Antibody Fv mutations at a glutaredoxin interface

The target is a eukaryotic glutaredoxin: MALAKAKEIVASNPIVVFNKSYCPYCVAVKELLRKLGATYKVIELNTESDGSEIQASLKEWTGQHIVPNVFIGGKHIGGCDDN

The starting Fv, numbered sequentially along each chain: VH: QVQLPESGPRLVKPSETLSLTCSVSGESISASGNFWTWIRQHPGKGLEWIGNINISGMTFYSPSLKTRLTISIDTSKNQFYLRLNSATAADTAVYYCARDRETETDDGISGFIIDVWGQGTTVTVSS VL: DIVMTQSPLSLPVTPGEPASISCRSSQSLLNSDGYSSLDWYLQKPGQSPQLLIYLASRRASGVPDRFSGSGSGTYFTLKISRVEAEDVGVYYCMQSRKLPLTFGQGTKVEIK

Predicted complex (target, then binder):
């Protein structure tokens, strides 16, 4: 269910950032997107009730467990492990 | 048990490229949650964060160094690297590699911490 | 950039006595989860920095309970309840709320 939820979110939004509230690297990505005038959806994994399951699903799907985990136009950004 | 020895030339001439290697031992550089980090300490001054790289290849650089700075990773060698172009005397410092990672707590409280530091290597930029 | 300011910069101590170091940030370090992204490091003479405290008040693994951290937002304190000779070195606060990660100037603690 978590994987299907993650895929639906990514499919439904032009830009998606999966983040954690305490992550300064996530803050940097969001600041860059805001500066560029982009519209983006944030999923905050450490405050979502199913956040750890979503994060595990992102690892299975993209090969990336670490945040920030970013999708633009449905495409995973920085997914060098999975290519 | 994780160790992060730094290596590279100790003397760099002005305008040349400062290049350092961090060899990660005791864990895989591909371990999830890690930002492989460079920090330096100038003579008589405090600590300065340079930048880092995660296993997904995302890099984050100090704005003051960004135009001269490249950080890269080689998972097959379990190493990550610092390159700082156009070195000047102001780049003379002790350089540390470090591990910035997500903490795991029993009570669900988390943050990012720099929990492992290399021993440091002194680089002098002088003619 | 978030500026971190420590006080005092030099702190001579007598073993067995308490010590206190303050750290102030130019912007709030408070996260949406209610914790502050403020860490303390000790650099003993001739050594690399080592983590003492994270999230303002949590001790890192292996750090003695004589070290404690407190504060939130923009003002933070590190306390050593009974200074020991091995506690000498330079103490740094660091913020991890925003990039670039920034350190205080350091507080040199030494035995008088």
């Amino acid at each position: 269910m978590a994987l299907a939820k993650a895929k639906e979110i990514v499919a439904s939004n032009p830009i998606v950032v999966f983040n954690k509230s305490y992550c300064p690297y996530c803050v940097a990505v969001k600041e860059l997107l805001r500066k560029l005038g982009a519209t983006y959806k944030v999923i905050e994994l450490n405050t979502e009730s199913d956040g750890s399951e979503i994060q595990a699903s992102l690892k299975e799907w993209t090969g990336q467990h670490i945040v920030p985990n970013v999708f633009i136009g449905g495409k995973h950004i920085g997914g060098c492990d999975d290519n | 048990q994780v160790q992060l020895p730094e290596s590279g030339p100790r003397l760099v001439k002005p305008s040349e490229t400062l290049s350092l290697t961090c060899s990660v031992s005791g864990e895989s550089i591909s371990a999830s949650g890690n930002f492989w980090t460079w920090i330096r300490q100038h003579p008589g001054k405090g600590l300065e964060w340079i930048g880092n790289i995660n296993i997904s290849g995302m890099t984050f650089y100090s704005p003051s160094l960004k135009t001269r700075l490249t950080i890269s990773i080689d998972t097959s060698k379990n190493q990550f690297y610092l390159r700082l172009n156009s070195a000047t005397a102001a780049d003379t410092a002790v350089y540390y590699c470090a591990r910035d990672r997500e903490t795991e707590t029993d009570d669900g409280i988390s943050g990012f911490i720099i929990d492992v530091w290399g021993q440091g290597t002194t680089v002098t930029v002088s003619s | 950039d978030i500026v971190m300011t420590q006080s005092p910069l030099s702190l001579p101590v007598t073993p067995g006595e308490p010590a206190s170091i303050s750290c102030r940030s130019s912007q709030s370090l408070l996260n949406s989860d209610g914790y502050s992204s403020l860490d303390w490091y000790l650099q003993k003479p001739g050594q690399s920095p080592q983590l003492l405290i994270y999230l303002a008040s949590r001790r890192a693994s292996g750090v003695p309970d004589r070290f404690s951290g407190s504060g939130s937002g923009t003002y933070f304190t590190l306390k050593i309840s009974r200074v020991e000779a091995e506690d000498v070195g330079v103490y740094y606060c660091m913020q991890s709320r925003k990039l670039p990660l920034t350190f205080g100037q350091g507080t040199k603690v030494e035995i008088k």

All structures and binding effects here are computed, and experiments would be needed to confirm them.

1. Q: How does heavy M58E/D100V with light L101M compare with the starting design, the first reference?

A: Computed binding goes down sharply. In the reference, heavy Asp100 in CDR-H3 hydrogen-bonds to target Tyr25, light Leu101 in CDR-L3 rests against target Pro24, and heavy Met58 in CDR-H2 grazes target Pro68, Val70 and Ile77. Valine cannot supply that hydrogen bond, and glutamate brings charge to a nonpolar patch. Either could matter, but the variant cannot be placed reliably on the target, so its contacts are unknown.

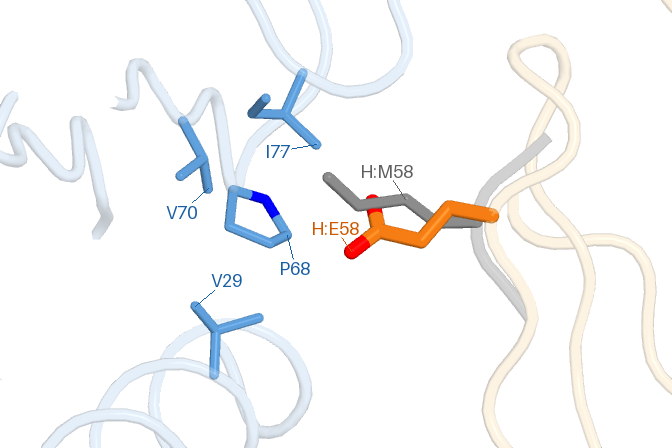
Heavy M58E overlaid on the reference pose near target Val29, Pro68, Val70 and Ile77, with the old side chain gray, the new one orange and target residues blue. Here and below, any dashes link polar atoms that lie close in one sampled model; the text counts only contacts that most of the models share.

2. Q: What does heavy S32R/F60I do?

A: It brings a large predicted loss. Heavy Ser32 in CDR-H1 hydrogen-bonds to target His65; arginine still touches His65 but loses the bond and sits near the like charge of target Lys59. Heavy Phe60 in CDR-H2 covers target Tyr25, Ala28 and Val29, whereas isoleucine keeps Tyr25 and trades the others for Cys80. Light Leu99 also loses target Ala28. Charge repulsion and poorer helix coverage may both contribute.

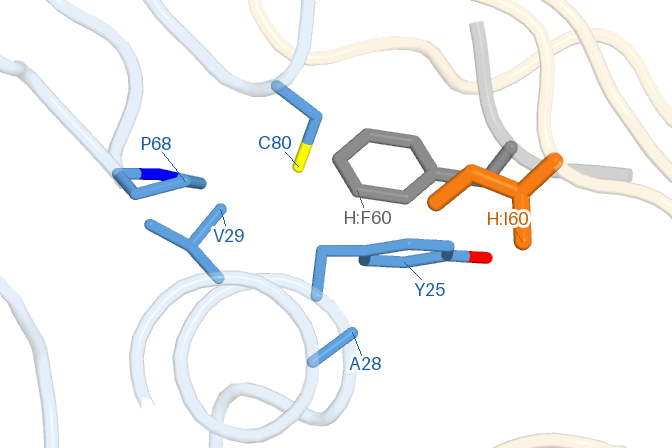
Heavy F60I with target Tyr25, Ala28, Val29, Pro68 and Cys80.

3. Q: What is the effect of heavy F112I?

A: Predicted affinity is lower. Heavy Phe112 in CDR-H3 lies across target Tyr22, Cys23, Pro24 and Tyr25, while isoleucine reaches only Tyr22. Both side chains are hydrophobic, so the broad, flat shape of the ring probably matters here.

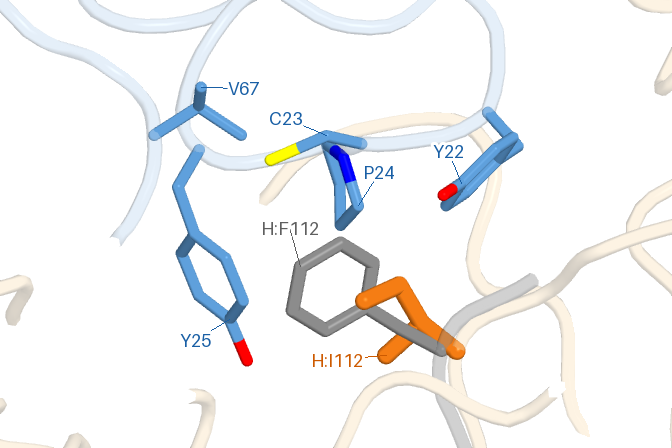
Heavy F112I with target Tyr22, Cys23, Pro24, Tyr25 and Val67.

4. Q: How does heavy I55L fare?

A: It is predicted to be neutral, and the reference stays. Heavy Ile55 in CDR-H2 makes no lasting contact with the target, and leucine only brushes target Ile66. Exchanging similar side chains at the edge of the interface seems to matter little.

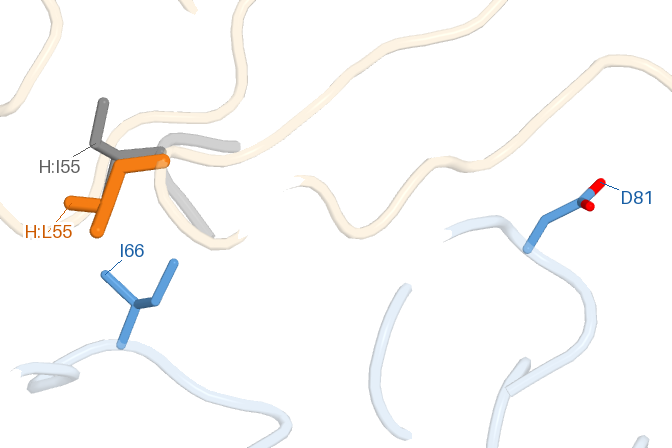
Heavy I55L with target Ile66 and Asp81.

5. Q: What follows from heavy F35Y with light S37K?

A: Computed binding goes up, and this variant becomes the reference. Heavy Tyr35 in CDR-H1 keeps the phenylalanine's contacts with target Tyr25 and Ile66, and its hydroxyl adds a hydrogen bond to the backbone of target Val67. In CDR-L1, light Lys37 lies against target Tyr22, which the shorter serine hardly reached, and light Asn31 gains a hydrogen bond to target Ser21. Both mutations plausibly help, though their shares cannot be separated.

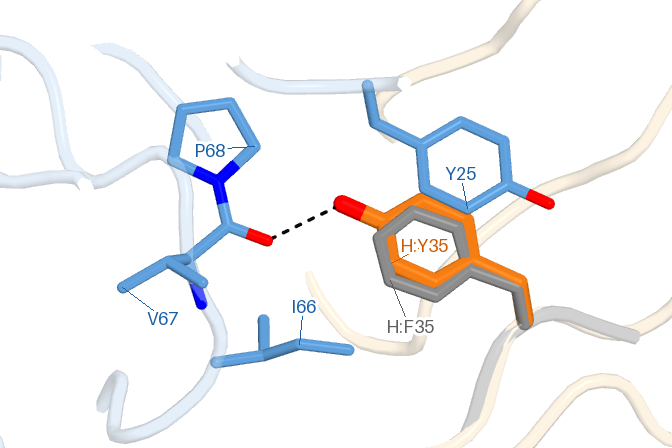
Heavy F35Y with target Tyr25, Ile66, Val67 and Pro68.

6. Q: What happens with light L99F?

A: The mutation is predicted to be strongly deleterious. At this CDR-L3 position, phenylalanine meets the same target residues as leucine: Pro24, Tyr25 and Ala28. Elsewhere, light Lys37 loses target Tyr22, and light Asn31 shifts its hydrogen bond to the backbone of target Ser21. The larger ring may displace the light chain, although the contacts do not fully explain so large an effect.

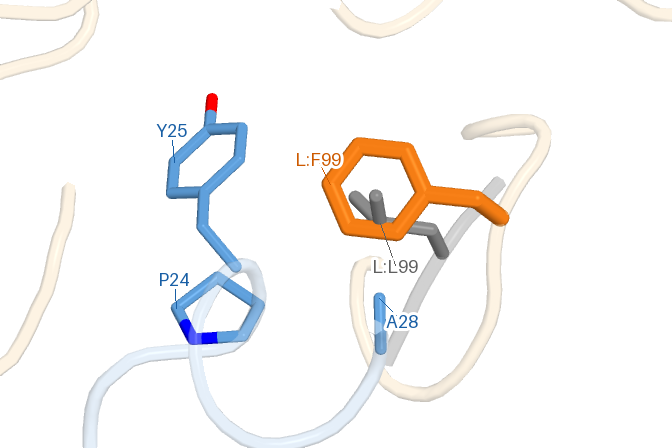
Light L99F with target Pro24, Tyr25 and Ala28.

7. Q: How does heavy Y35N/T59L with light R97F compare with the reference?

A: Predicted affinity is much lower. Heavy Asn35 still touches target Tyr25 but gives up Ile66 and the Val67 backbone bond. Heavy Thr59 in CDR-H2 and light Arg97 in CDR-L3 have only faint contacts, and their replacements have fainter ones or none. Removing the tyrosine is the likeliest cause, but it is not tested alone.

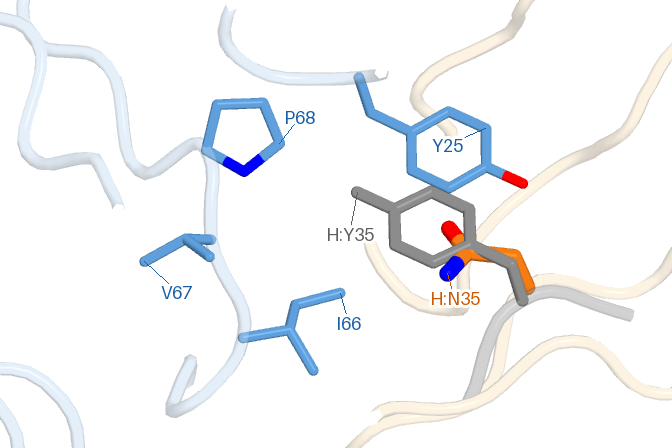
Heavy Y35N with target Tyr25, Ile66, Val67 and Pro68.

8. Q: What does heavy N54V/G111S/F112W do?

A: The result is a large predicted loss. Heavy Val54 in CDR-H2 touches target Ile66 as asparagine does, and heavy Ser111 in CDR-H3, like glycine, only skims target Tyr22. Heavy Trp112 keeps target Tyr22, Cys23 and Tyr25 and adds Val67. These contacts do not explain the loss; crowding by tryptophan or strain from replacing a flexible glycine are possibilities.

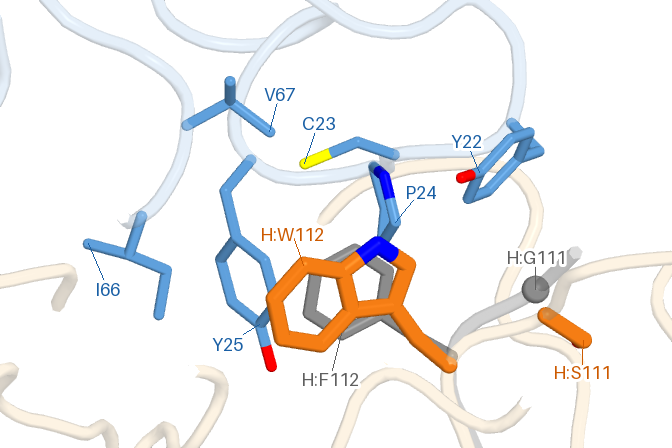
Heavy G111S/F112W with target Tyr22, Cys23, Pro24, Tyr25, Ile66 and Val67.

9. Q: What is the effect of light L99Y?

A: Computed binding goes down steeply. Light Leu99 fits against target Pro24, Tyr25 and Ala28, but with tyrosine the complex has no dependable arrangement to inspect. Together with L99F, this suggests that the spot on the target helix suits leucine and has too little room for an aromatic ring.

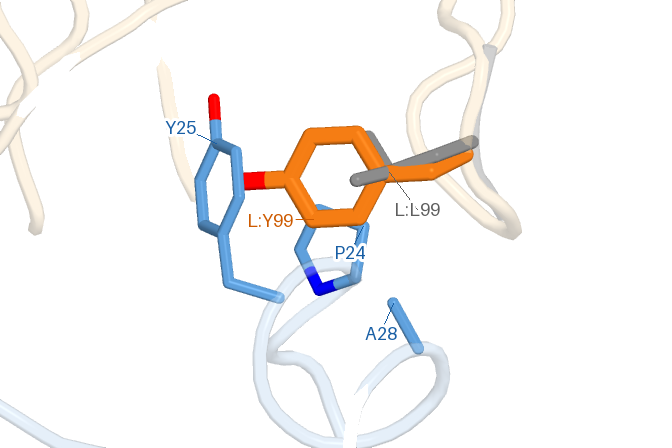
Light L99Y overlaid on the reference pose, with target Pro24, Tyr25 and Ala28.

10. Q: How does heavy M58E/E102D with light N31H fare?

A: The combination is predicted to be deleterious. In this reference, heavy Met58 contacts target Pro68 and Asp82, with a backbone hydrogen bond to the latter; glutamate merely grazes target Gln64 and Pro68. Heavy Asp102 in CDR-H3 preserves the salt bridge to target Lys20 and the hydrogen bond to Tyr22, and heavy Glu104 now engages both as well. Light His31 retains target Ser21 and Tyr22, but light Lys37 loses Tyr22. Losing the methionine's contacts may outweigh the new bonds, though no mutation is isolated.

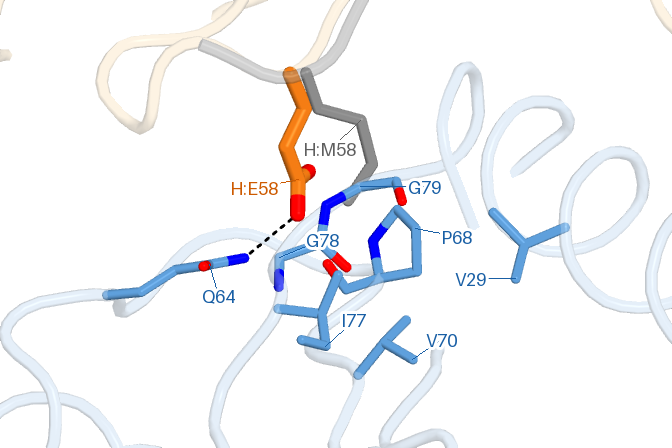
Heavy M58E with target Val29, Gln64, Pro68, Val70, Ile77, Gly78 and Gly79.

11. Q: What happens with heavy G33D?

A: It gives a predicted gain and is carried forward in the new reference. Heavy Gly33 in CDR-H1 has no side chain and scarcely reaches target Ile66. Aspartate hydrogen-bonds to target His65 and lies against both His65 and Ile66. A short hydrogen-bond acceptor suits the histidine, apparently enough to offset the loss of the bond between heavy Ser56 and target Gln64.

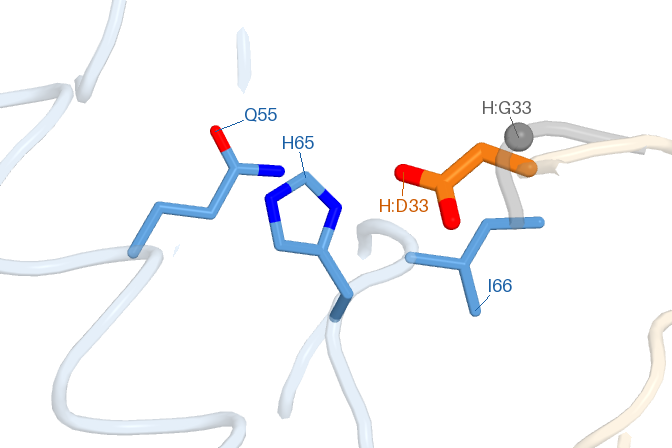
Heavy G33D with target Gln55, His65 and Ile66.

12. Q: What follows from heavy Y35I/S56L/M58I?

A: Predicted affinity is far lower. Heavy Ile35 keeps target Tyr25 but loses Ile66 and the Val67 backbone bond, just as asparagine does. In CDR-H2, heavy Leu56 touches target Gln64 as serine does, while heavy Ile58 leaves target Pro68 for Gly78 and Gly79. New contacts from heavy Thr59 and Phe60 to target Asp81 and Cys80, respectively, do not compensate. The pattern again suggests that heavy position 35 needs its ring, though the other mutations may contribute.

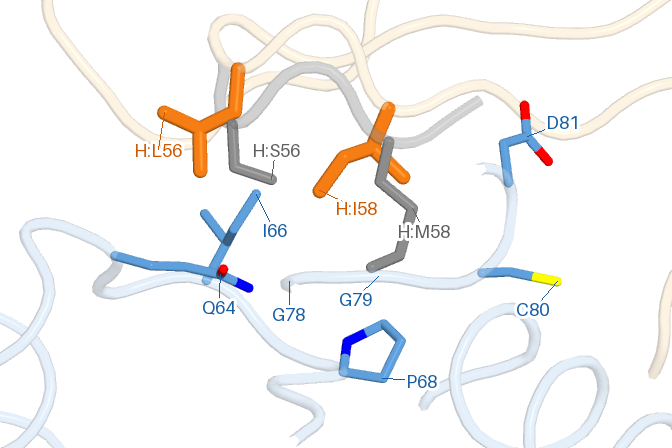
Heavy S56L/M58I with target Gln64, Ile66, Pro68, Gly78, Gly79, Cys80 and Asp81.

13. Q: What does heavy E102D with light S32N/K37L do?

A: Computed binding goes up, making this variant the reference. Light Ser32 in CDR-L1 only brushes target Ser21, whereas the longer asparagine hydrogen-bonds to target Ser21 and Glu44. Light Leu37 contacts target Tyr22 as lysine does, so a positive charge seems unnecessary there. Heavy Asp102 keeps its predecessor's bonds to target Lys20 and Tyr22. Heavy Ser56 also regains its bond to target Gln64, and light Leu101 meets target Pro24 again. The asparagine is a plausible contributor, but credit belongs to the set; E102D also appears in variant 10, a predicted loss.

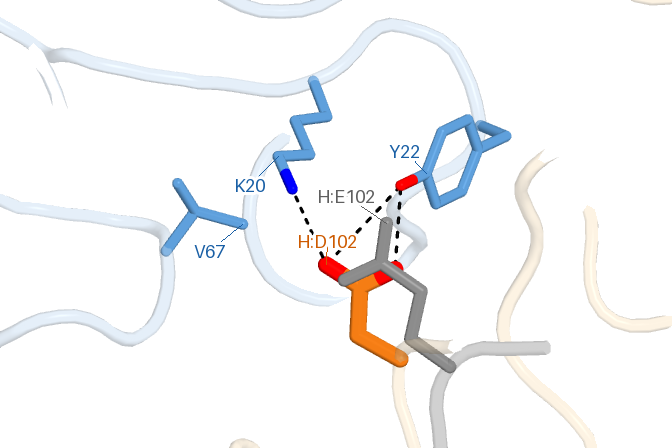
Heavy E102D with target Lys20, Tyr22 and Val67.

14. Q: How does heavy F60I/Y61N compare with the reference?

A: Predicted affinity is lower. Heavy Ile60 holds on to target Tyr25 but lacks the phenylalanine's reach to Ala28 and Val29, echoing variant 2. Neither residue at heavy position 61 in CDR-H2 makes a stable target contact. Reduced helix coverage is therefore the likelier cause, although an effect of Y61N within the antibody remains possible.

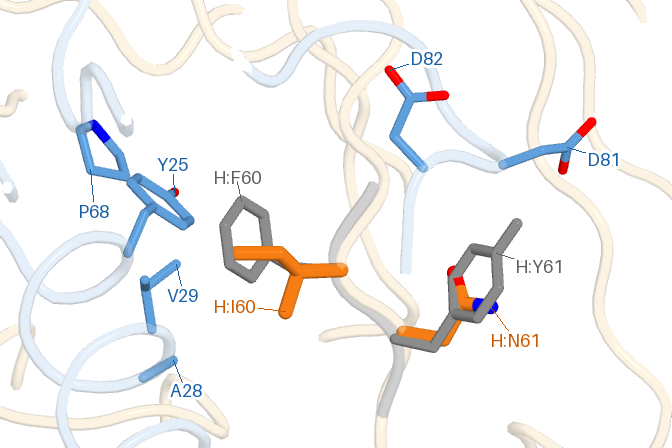
Heavy F60I/Y61N with target Tyr25, Ala28, Val29, Pro68, Asp81 and Asp82.

15. Q: What is the effect of heavy G57H?

A: Computed binding is essentially unchanged, and the mutation is not kept. Heavy Gly57 in CDR-H2 just grazes target Gly79, and histidine does the same to target Cys80, while light Asn32 loses its bond to target Ser21. This peripheral position seems to accept a larger side chain without profiting from it.

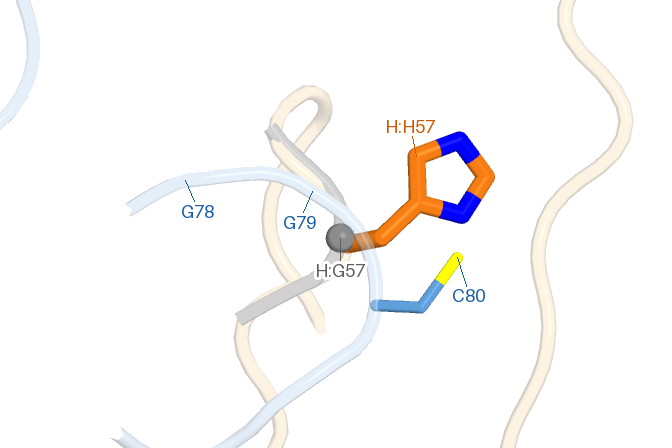
Heavy G57H with target Gly78, Gly79 and Cys80.

The best design overall is variant 13, which differs from the start by heavy G33D/F35Y/E102D and light S32N/S37L. Its interface is modelled with confidence, and its predicted affinity is much higher than the starting design's.

Its sequence is: VH: QVQLPESGPRLVKPSETLSLTCSVSGESISASDNYWTWIRQHPGKGLEWIGNINISGMTFYSPSLKTRLTISIDTSKNQFYLRLNSATAADTAVYYCARDRDTETDDGISGFIIDVWGQGTTVTVSS VL: DIVMTQSPLSLPVTPGEPASISCRSSQSLLNNDGYSLLDWYLQKPGQSPQLLIYLASRRASGVPDRFSGSGSGTYFTLKISRVEAEDVGVYYCMQSRKLPLTFGQGTKVEIK

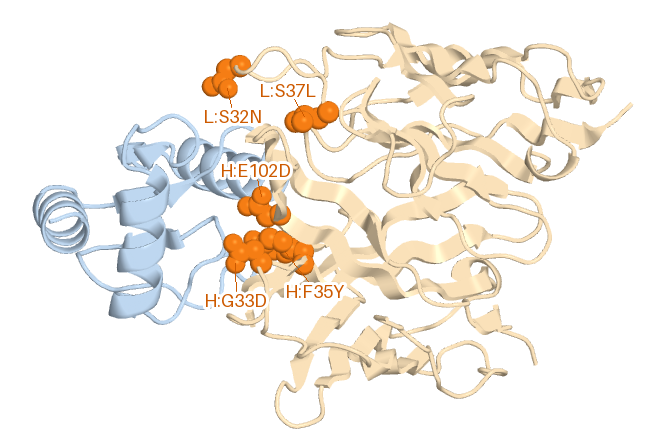
The final complex, with the target pale blue, the Fv pale orange and the side chains that differ from the start as orange spheres.

The predictions favor a close-fitting, largely hydrophobic core over target Tyr22 to Val29. Heavy Phe112 covers target Tyr22, Cys23 and Tyr25, and heavy Phe60 spans target Tyr25, Ala28 and Val29. Heavy Tyr35 bridges target Tyr25 and Ile66 while bonding to the Val67 backbone. Light Leu99 and Leu101 supply aliphatic side chains at target Pro24, as light Leu37 does at target Tyr22 and heavy Met58 at target Pro68.

Around this core, the favored design uses mostly short polar side chains: heavy Asp33 for target His65, heavy Asn52 and Asp100 for target Tyr25, an acid at heavy position 102 for target Lys20 and Tyr22, and light Asn31 and Asn32 for target Ser21, with Asn32 also reaching Glu44.

The predictions most clearly disfavor aromatic rings at light position 99 and isoleucine at heavy position 112. Evidence from combined mutations also argues against removing the rings at heavy positions 35 and 60, placing glutamate at heavy position 58, or bringing a positive charge near target Lys59. The mutations tried at heavy positions 55 and 57 make little computed difference.